Researcher: The target is type I restriction endonuclease subunit S from Bacteroidota, possibly a single domain of it.

Target sequence: MSEWKKYKLDELGSILNNKRIPLNSRERAERKGKYPYYGASGIVDYIDDFIFEGEHVLISEDGENLRSRQTPIAFKANGKFWVNNHAHIFKGKEDWINDYIVYYLKHRLKPCNFIADTLVSIKVVNLQHGTKT

Starting antibody Fv, numbered sequentially along each chain: VH: EVQLVESGGGLVQPGGSLRLSCAASGYTSDDELINWVRQAPGKGLEWVGWINMDDDDTTYAADFKRRFTFSLDTSKSTAYLQMNSLRAEDTAVYYCAKDPELDIDDNELKQVWGQGTLVTVSS VL: DIQMTQSPSSLSASVGDRVTITCSASQDVYNFLNWYQQKPGKAPKVLIYFAKKLDSGVPSRFSGSGSGTDFTLTISSLQPEDFATYYCQQMFGPPSTFGQGTKVEIK

Predicted complex (target, then binder):
Amino acid sequence: MSEWKKYKLDELGSILNNKRIPLNSRERAERKGKYPYYGASGIVDYIDDFIFEGEHVLISEDGENLRSRQTPIAFKANGKFWVNNHAHIFKGKEDWINDYIVYYLKHRLKPCNFIADTLVSIKVVNLQHGTKT
Amino acid sequence: EVQLVESGGGLVQPGGSLRLSCAASGYTSDDELINWVRQAPGKGLEWVGWINMDDDDTTYAADFKRRFTFSLDTSKSTAYLQMNSLRAEDTAVYYCAKDPELDIDDNELKQVWGQGTLVTVSS
Amino acid sequence: DIQMTQSPSSLSASVGDRVTITCSASQDVYNFLNWYQQKPGKAPKVLIYFAKKLDSGVPSRFSGSGSGTDFTLTISSLQPEDFATYYCQQMFGPPSTFGQGTKVEIK
Repeated sequence: MSEWKKYKLDELGSILNNKRIPLNSRERAERKGKYPYYGASGIVDYIDDFIFEGEHVLISEDGENLRSRQTPIAFKANGKFWVNNHAHIFKGKEDWINDYIVYYLKHRLKPCNFIADTLVSIKVVNLQHGTKT
Repeated sequence: EVQLVESGGGLVQPGGSLRLSCAASGYTSDDELINWVRQAPGKGLEWVGWINMDDDDTTYAADFKRRFTFSLDTSKSTAYLQMNSLRAEDTAVYYCAKDPELDIDDNELKQVWGQGTLVTVSS
Repeated sequence: DIQMTQSPSSLSASVGDRVTITCSASQDVYNFLNWYQQKPGKAPKVLIYFAKKLDSGVPSRFSGSGSGTDFTLTISSLQPEDFATYYCQQMFGPPSTFGQGTKVEIK
């Protein structure tokens, strides 16, 4: 018999929100460069440095896009980049988890005003392949 | 595991209606997505749409929005495809398929398919 | 909608040949790409899911590669039972869409 459980995001990987350093538009104007600076709905600027490197998932924390869905509310970022404080930044324990989080949020999350990093739950099926063998 | 069985196919005249069933067994979660896919004789595979068994939310491929309607009977773990104003071009085998659920131990992200039910619209 | 462009639409090959079939998505579908084999009069059979994972019981001569927008199905040494039509399917976005199919025929 199969069963399923809800997993919190921090059980599937690392939430790196505490490493974000948001920069206002004046600060960015003084630090123009080649590295993407991400917000909740994608790249909002380019600056001279980065905090994160490698494949991560960015998830809208707030904003109208969570309801309108005019742009993706979750997406992968790769390379070297910076993130503001309107996007959660997540790195899965394994590569496929990143893809699944993007998929799950796209298809299963209903319109909302806010996503808290501690309240996102992902349904996971634990298939019982005669677990006893 | 999960098994899907389609039924309700048959011969119908143009302009007629037919309701297909997709009965699920094995287990179901409360946010399961059931897809409908069809294949006309000698043609490729075509996604018709899906229904979320948790809240009846539906999405249809553009070509089917007006004539096809999905519904559920949760007491029977069954999804339905109501087809109206049928035309000869709707002749096809109709499949249902369950979207994957994450199995953290196996990461099996594949659909489970039924065996299909034939609909023939004969003029 | 995400369009899937499958190539070629048909090919002729001999037993033992290496066969490659490609699919291109109009948008990033990540790894949510499946490959199916279908023989006349039969339901489609899953070969590969999540771009690269072989379904249970599928011979190891089948392999999938690619991610994002460009994907390849490879049959390393074609066998007589491999003459069939092959389809890719993306399942990232609604609508889920299929390639138009590739018919693999005996040369």

Modeller: The structures and binding outcomes here are all predictions, with no affinity measurements behind them.

Researcher: Binder residues take HC or LC, for heavy or light chain, and bare ones are the target's. The first round is HC L33F, in CDR-H1, where the leucine packs against R108. What happens?

Modeller: Predicted affinity decreases sharply, and no reliable complex emerges. With no structure to trust, the cause is unclear. The leucine stays.

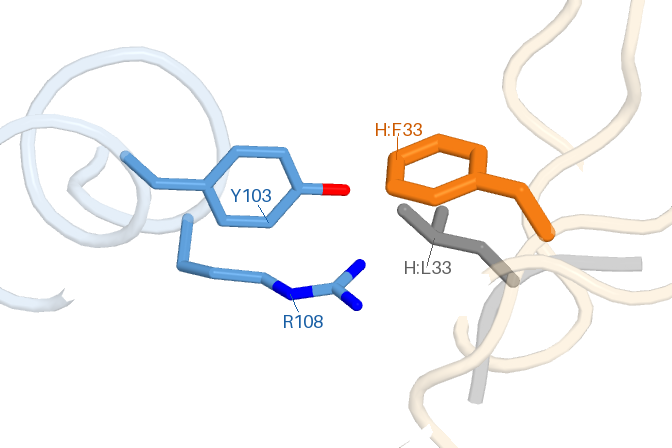
HC L33F near target Y103 and R108, with the old side chain gray, the new one orange and target residues blue. Each close-up shows one of several predicted models, with close polar atoms joined by dashes; the description keeps to bonds found in a majority of the models.

Researcher: Next come HC L102Y and LC M91Y, in the two CDR3 loops. The leucine rests against W96, Y100 and V124, while the methionine grazes Y103 and H107.

Modeller: Computed binding goes down, and the binder's placement becomes uncertain. Both mutations add bulk, but neither can be blamed individually, and neither is kept.

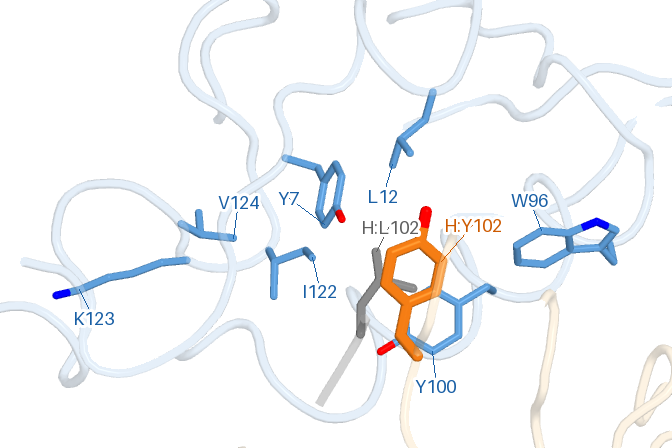
HC L102Y with target residues including W96, Y100 and V124.

Researcher: What about HC E32S? This CDR-H1 glutamate makes no lasting contact with the target.

Modeller: It is predicted to boost binding, and becomes the best design so far. The serine makes no lasting contact either, but HC D31 gains a hydrogen bond to Y104, HC E101 a salt bridge to R108, and HC L102 packing against L12. Removing a charge from an acidic stretch may let nearby loops settle differently.

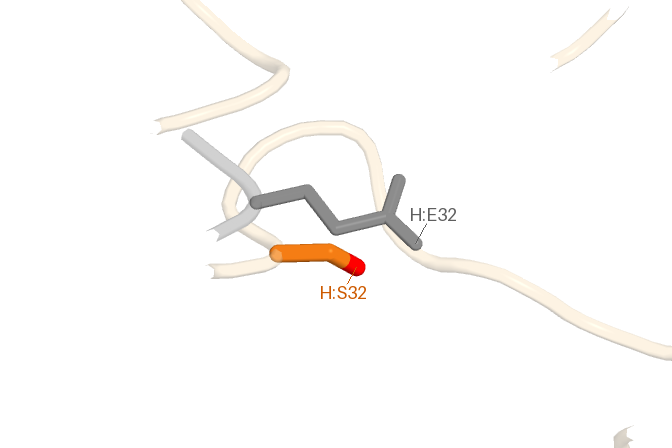
HC E32S, with no target residue close enough to draw.

Researcher: On that design, take HC L102F. The leucine now touches L12, W96, Y100, I122 and V124, and its backbone hydrogen-bonds to Y100.

Modeller: The modelled interaction gets weaker, so leucine remains. Phenylalanine keeps those packing partners and reaches Y7, but the backbone bond disappears, as do the links from HC D31 to Y104 and HC E101 to R108. The ring seems to fit here at the expense of polar contacts.

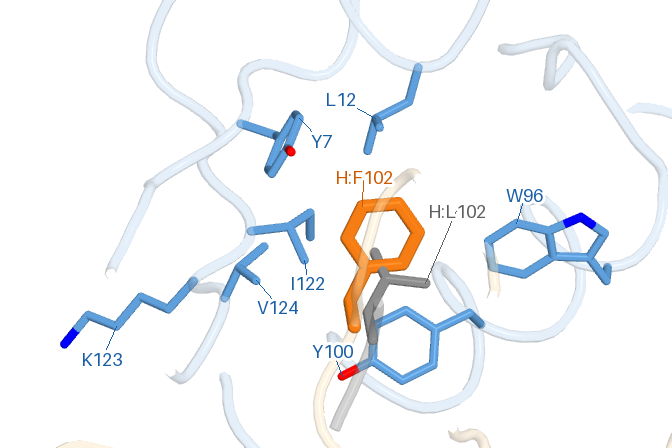
HC L102F among target residues including Y7, L12, W96 and Y100.

Researcher: And HC T28P, where the CDR-H1 threonine just brushes S2?

Modeller: Predicted affinity is about the same, and it is not adopted. Proline has no persistent contact, while HC D103 picks up a salt bridge to K132. The threonine probably contributes little.

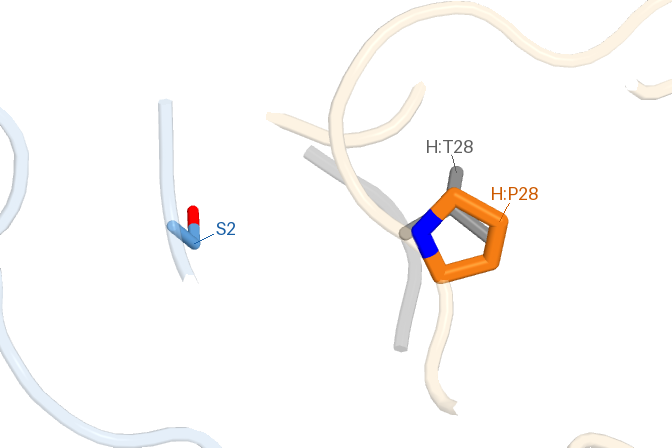
HC T28P beside target S2.

Researcher: LC F32L changes a CDR-L1 ring that packs against D99 and Y103. How does it fare?

Modeller: Computed binding goes up, making this the best design so far. Leucine keeps Y103 and gives up D99. New packing joins HC D31 to Y104, HC D99 to Y103 and HC L109 to W96. HC N107 loses its packing on W96, and hydrogen bonds from HC L102 to Y100 and LC Y30 to K76 vanish. A smaller hydrophobic side chain may let the heavy chain sit better against the target's aromatics.

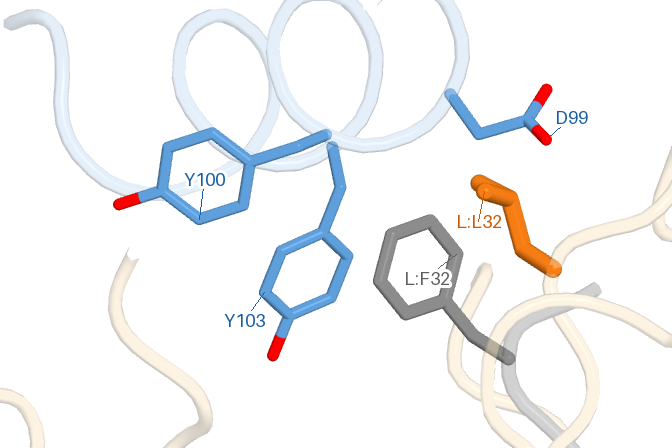
LC F32L with target D99, Y100 and Y103.

Researcher: Now HC D31N with LC F50M. The aspartate packs and hydrogen-bonds with Y104 and forms a salt bridge to R108. The CDR-L2 phenylalanine lies against D99, Y100 and Y103.

Modeller: The pair is predicted to diminish binding greatly, leaving no dependable binding mode, and is dropped. Asparagine lacks the charge for a salt bridge, and methionine lacks a flat aromatic face. Either loss could matter.

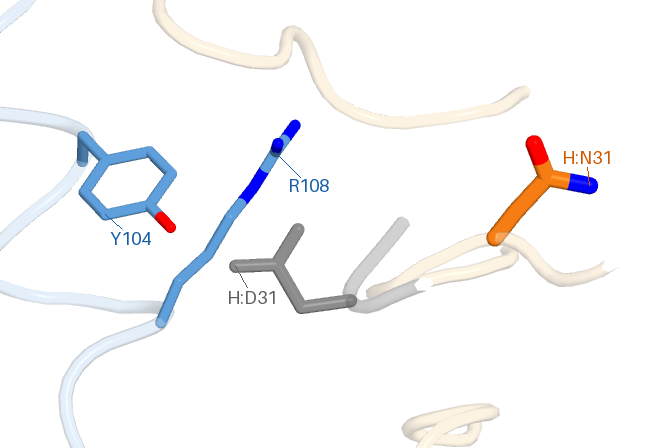
HC D31N overlaid on the earlier design's pose, with target Y104 and R108.

Researcher: What does HC L33W do, replacing the leucine against R108?

Modeller: Computed binding holds level, so the leucine stays. Tryptophan hydrogen-bonds to the backbone of H107, HC S29 bonds to R108, and HC D30 packs against W4. Since this larger ring is tolerated, size alone hardly explains the phenylalanine result. The indole's hydrogen bond may help, though the surrounding design has also changed.

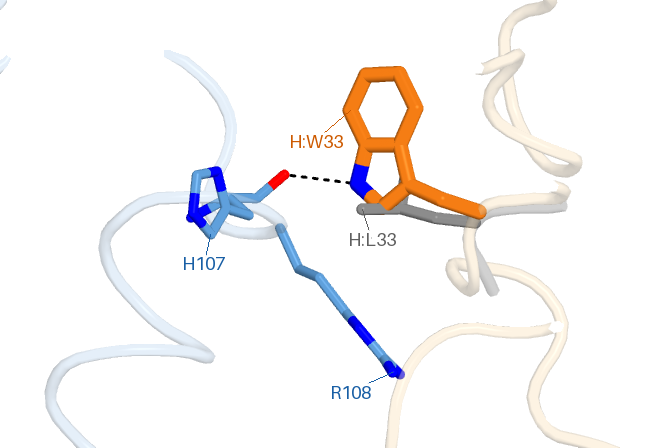
HC L33W with target H107 and R108.

Researcher: The next round pairs HC S32G with HC N107F. The serine is only marginally in contact with R108, and the CDR-H3 asparagine with E94 and W96.

Modeller: The modelled interaction is essentially unchanged, and neither is kept. Glycine still skims R108, while phenylalanine packs against L12, K93 and I97. HC D54 gains a salt bridge to R108, but HC D31 trades Y104 for W4, which HC Y27 leaves. Gains and losses may cancel.

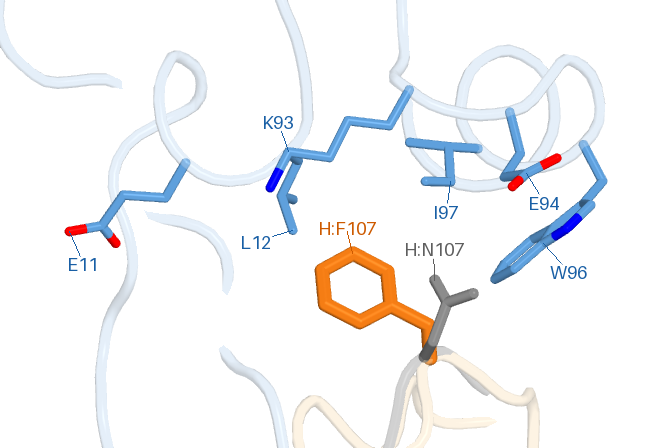
HC N107F with target residues including L12, K93 and I97.

Researcher: And HC D106S, at a CDR-H3 aspartate with no regular partner on the target?

Modeller: Predicted affinity hardly moves, so it is set aside. Serine finds no partner either. HC E101 adds packing against R108, and HC Y27 lets go of S2. This charge appears dispensable.

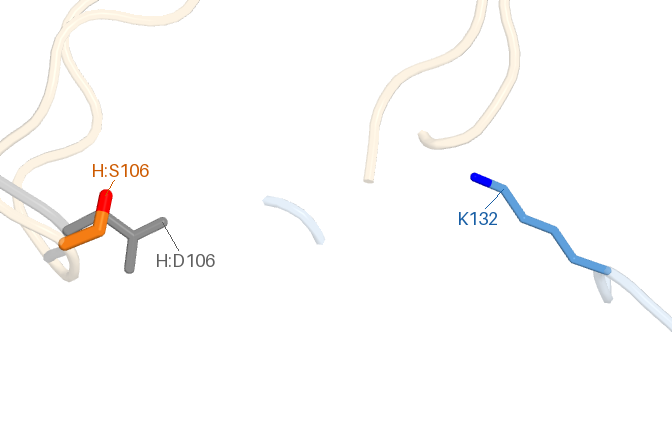
HC D106S near target K132.

Researcher: What about HC L102D? The leucine currently sits against L12, W96 and Y100.

Modeller: Computed binding goes down steeply, and the leucine is retained. The binder shifts, the aspartate holds no stable contact, and both the HC D31 salt bridge to R108 and the HC Y27 contact with S2 are lost. Stripping water from a carboxylate is costly, which probably keeps it out of this hydrophobic patch.

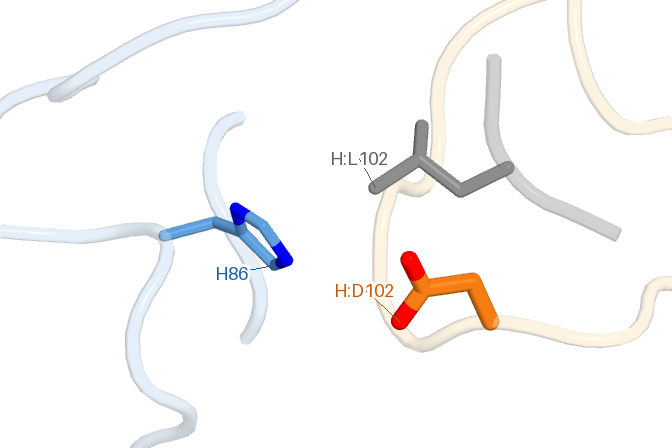
HC L102D, with the old binder overlaid on the new pose and target H86 drawn.

Researcher: Then HC D103L with LC L32R. The CDR-H3 aspartate grazes V124, and the leucine packs against Y103.

Modeller: The modelled interaction gets much weaker, with no credible placement of the binder. Both are discarded. A long, charged arginine may fit badly where leucine meets Y103, but the heavy-chain mutation could also be responsible.

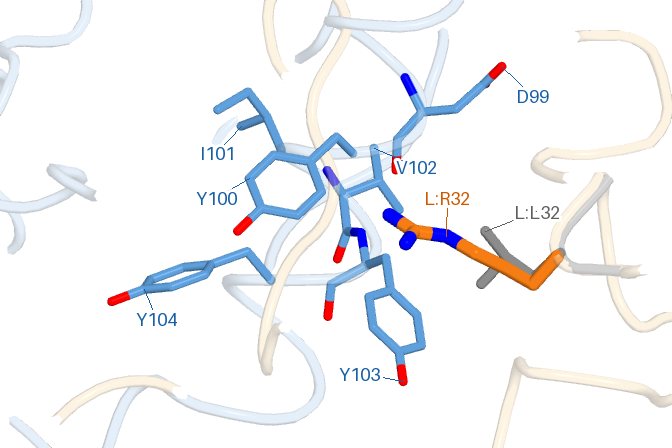
LC L32R overlaid on the earlier design's pose, with target residues including D99, Y100 and Y103.

Researcher: How about LC F92D? This CDR-L3 residue packs against K106, and its backbone hydrogen-bonds to K106 and H107.

Modeller: There is no real change in predicted affinity, and phenylalanine stays. Aspartate forms a salt bridge to K106 and keeps the backbone bond to H107, while packing of HC Y27 on S2 and HC D31 on Y104 is lost. Lysine offers both a hydrocarbon stem and a charged tip, which may explain why either residue serves.

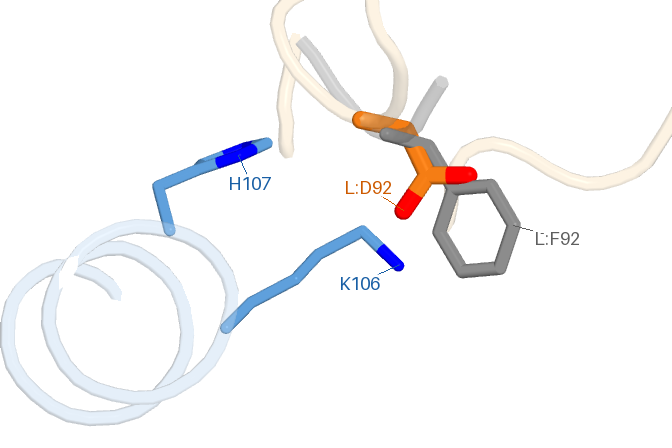
LC F92D with target K106 and H107.

Researcher: Now LC F92V, at that same position, with HC Y27R. The CDR-H1 tyrosine touches S2, E3, W4 and V124, and hydrogen-bonds to the W4 backbone.

Modeller: Computed binding stays about where it is, and the pair is not carried forward. Arginine retains only S2, valine just skims K106 and H107, and HC D30 gains packing against W4. Neither aromatic seems essential, despite its contacts.

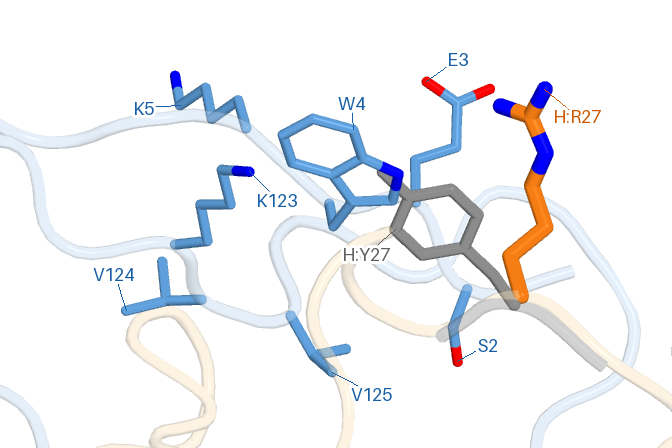
HC Y27R with target residues including S2, E3, W4 and V124.

Researcher: What of HC K110F with LC N31S? The CDR-H3 lysine has no sustained target contact, and the CDR-L1 asparagine hydrogen-bonds to D99.

Modeller: Predicted affinity increases, and both enter the best design so far. Serine hydrogen-bonds to K76 instead, while phenylalanine makes no sustained contact. HC D99 gains a salt bridge to R108, HC P100 packs against Y103, and the LC G93 backbone bonds to H107. The loops may be seating better, but the credit cannot be divided between the mutations.

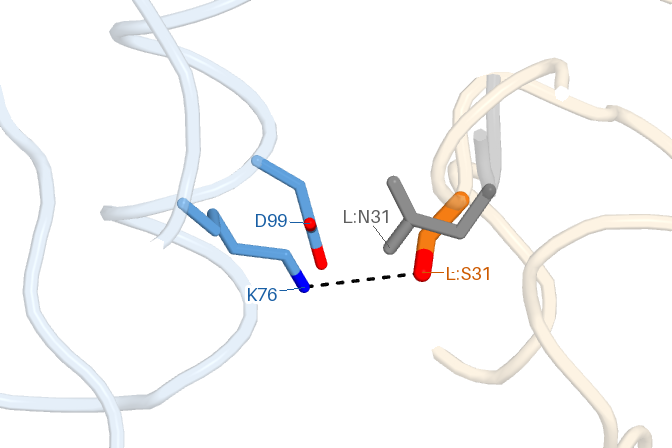
LC N31S with target K76 and D99.

Researcher: From there, take HC E101D with HC L102Y. The glutamate packs against W4 and forms a salt bridge to R108, and the leucine touches L12, W96 and Y100.

Modeller: The modelled interaction is about as strong as before, so neither is adopted. Aspartate keeps the salt bridge but loses W4, and tyrosine keeps the leucine's partners. HC D31 and HC D99 add contacts with R108, and LC L32 with D99, while LC G93 loses its H107 bond. The patch can apparently accommodate a ring in this setting, without a net gain.

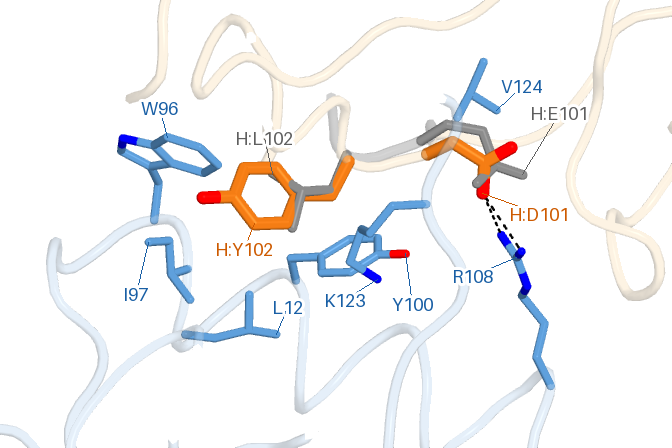
HC E101D and HC L102Y with target residues including L12, W96, Y100 and R108.

Researcher: And LC K52R with LC P94K? The CDR-L2 lysine has no consistent target contact, and the CDR-L3 proline lightly touches H107.

Modeller: Together they are predicted to diminish binding severely, and no trustworthy complex forms. Losing proline could loosen the loop and put a positive charge near a basic stretch of the target, but that is conjecture, since neither mutation appears alone. Both are dropped.

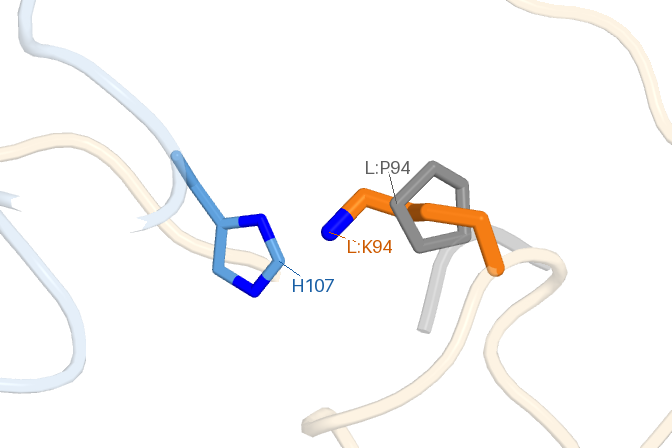
LC P94K overlaid on the earlier design's pose, with target H107.

Researcher: Which design comes out best overall?

Modeller: The one carrying HC E32S, HC K110F, LC N31S and LC F32L. Its predicted affinity is far higher than the starting design's, and its interface is modelled with confidence.

Final sequence: VH: EVQLVESGGGLVQPGGSLRLSCAASGYTSDDSLINWVRQAPGKGLEWVGWINMDDDDTTYAADFKRRFTFSLDTSKSTAYLQMNSLRAEDTAVYYCAKDPELDIDDNELFQVWGQGTLVTVSS VL: DIQMTQSPSSLSASVGDRVTITCSASQDVYSLLNWYQQKPGKAPKVLIYFAKKLDSGVPSRFSGSGSGTDFTLTISSLQPEDFATYYCQQMFGPPSTFGQGTKVEIK

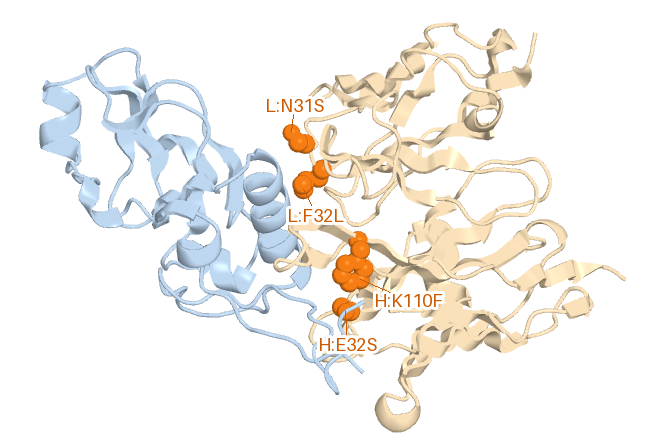
The whole final complex, with the target pale blue, the binder pale orange and side chains that differ from the start as orange spheres.

Researcher: So what does this target want from a binder?

Modeller: The predictions favor hydrophobic packing on L12, W96, Y100 and Y103, alongside acidic partners for R108. Leucine suits HC 102, supported by HC I104 and HC L109. Against Y103, leucine does better than phenylalanine at LC 32, and LC F50 adds aromatic packing. HC D31, HC D99 and HC E101 supply the salt bridges to R108, with HC D31 also hydrogen-bonding to Y104. Around this core, CDR-H1 covers W4, the CDR-L3 backbone bonds to H107, and LC S31 bonds to K76.

They also favor serine over glutamate at HC 32, apparently for its effect on neighbours, while HC 28, HC 106 and LC 92 tolerate the substitutions tried. Avoid aspartate at HC 102 and phenylalanine at HC 33, and expect no benefit from a ring at HC 102. Be wary of neutralising HC D31, replacing LC F50, or putting positive charge at LC 32 or LC 94, though those warnings rest on paired mutations.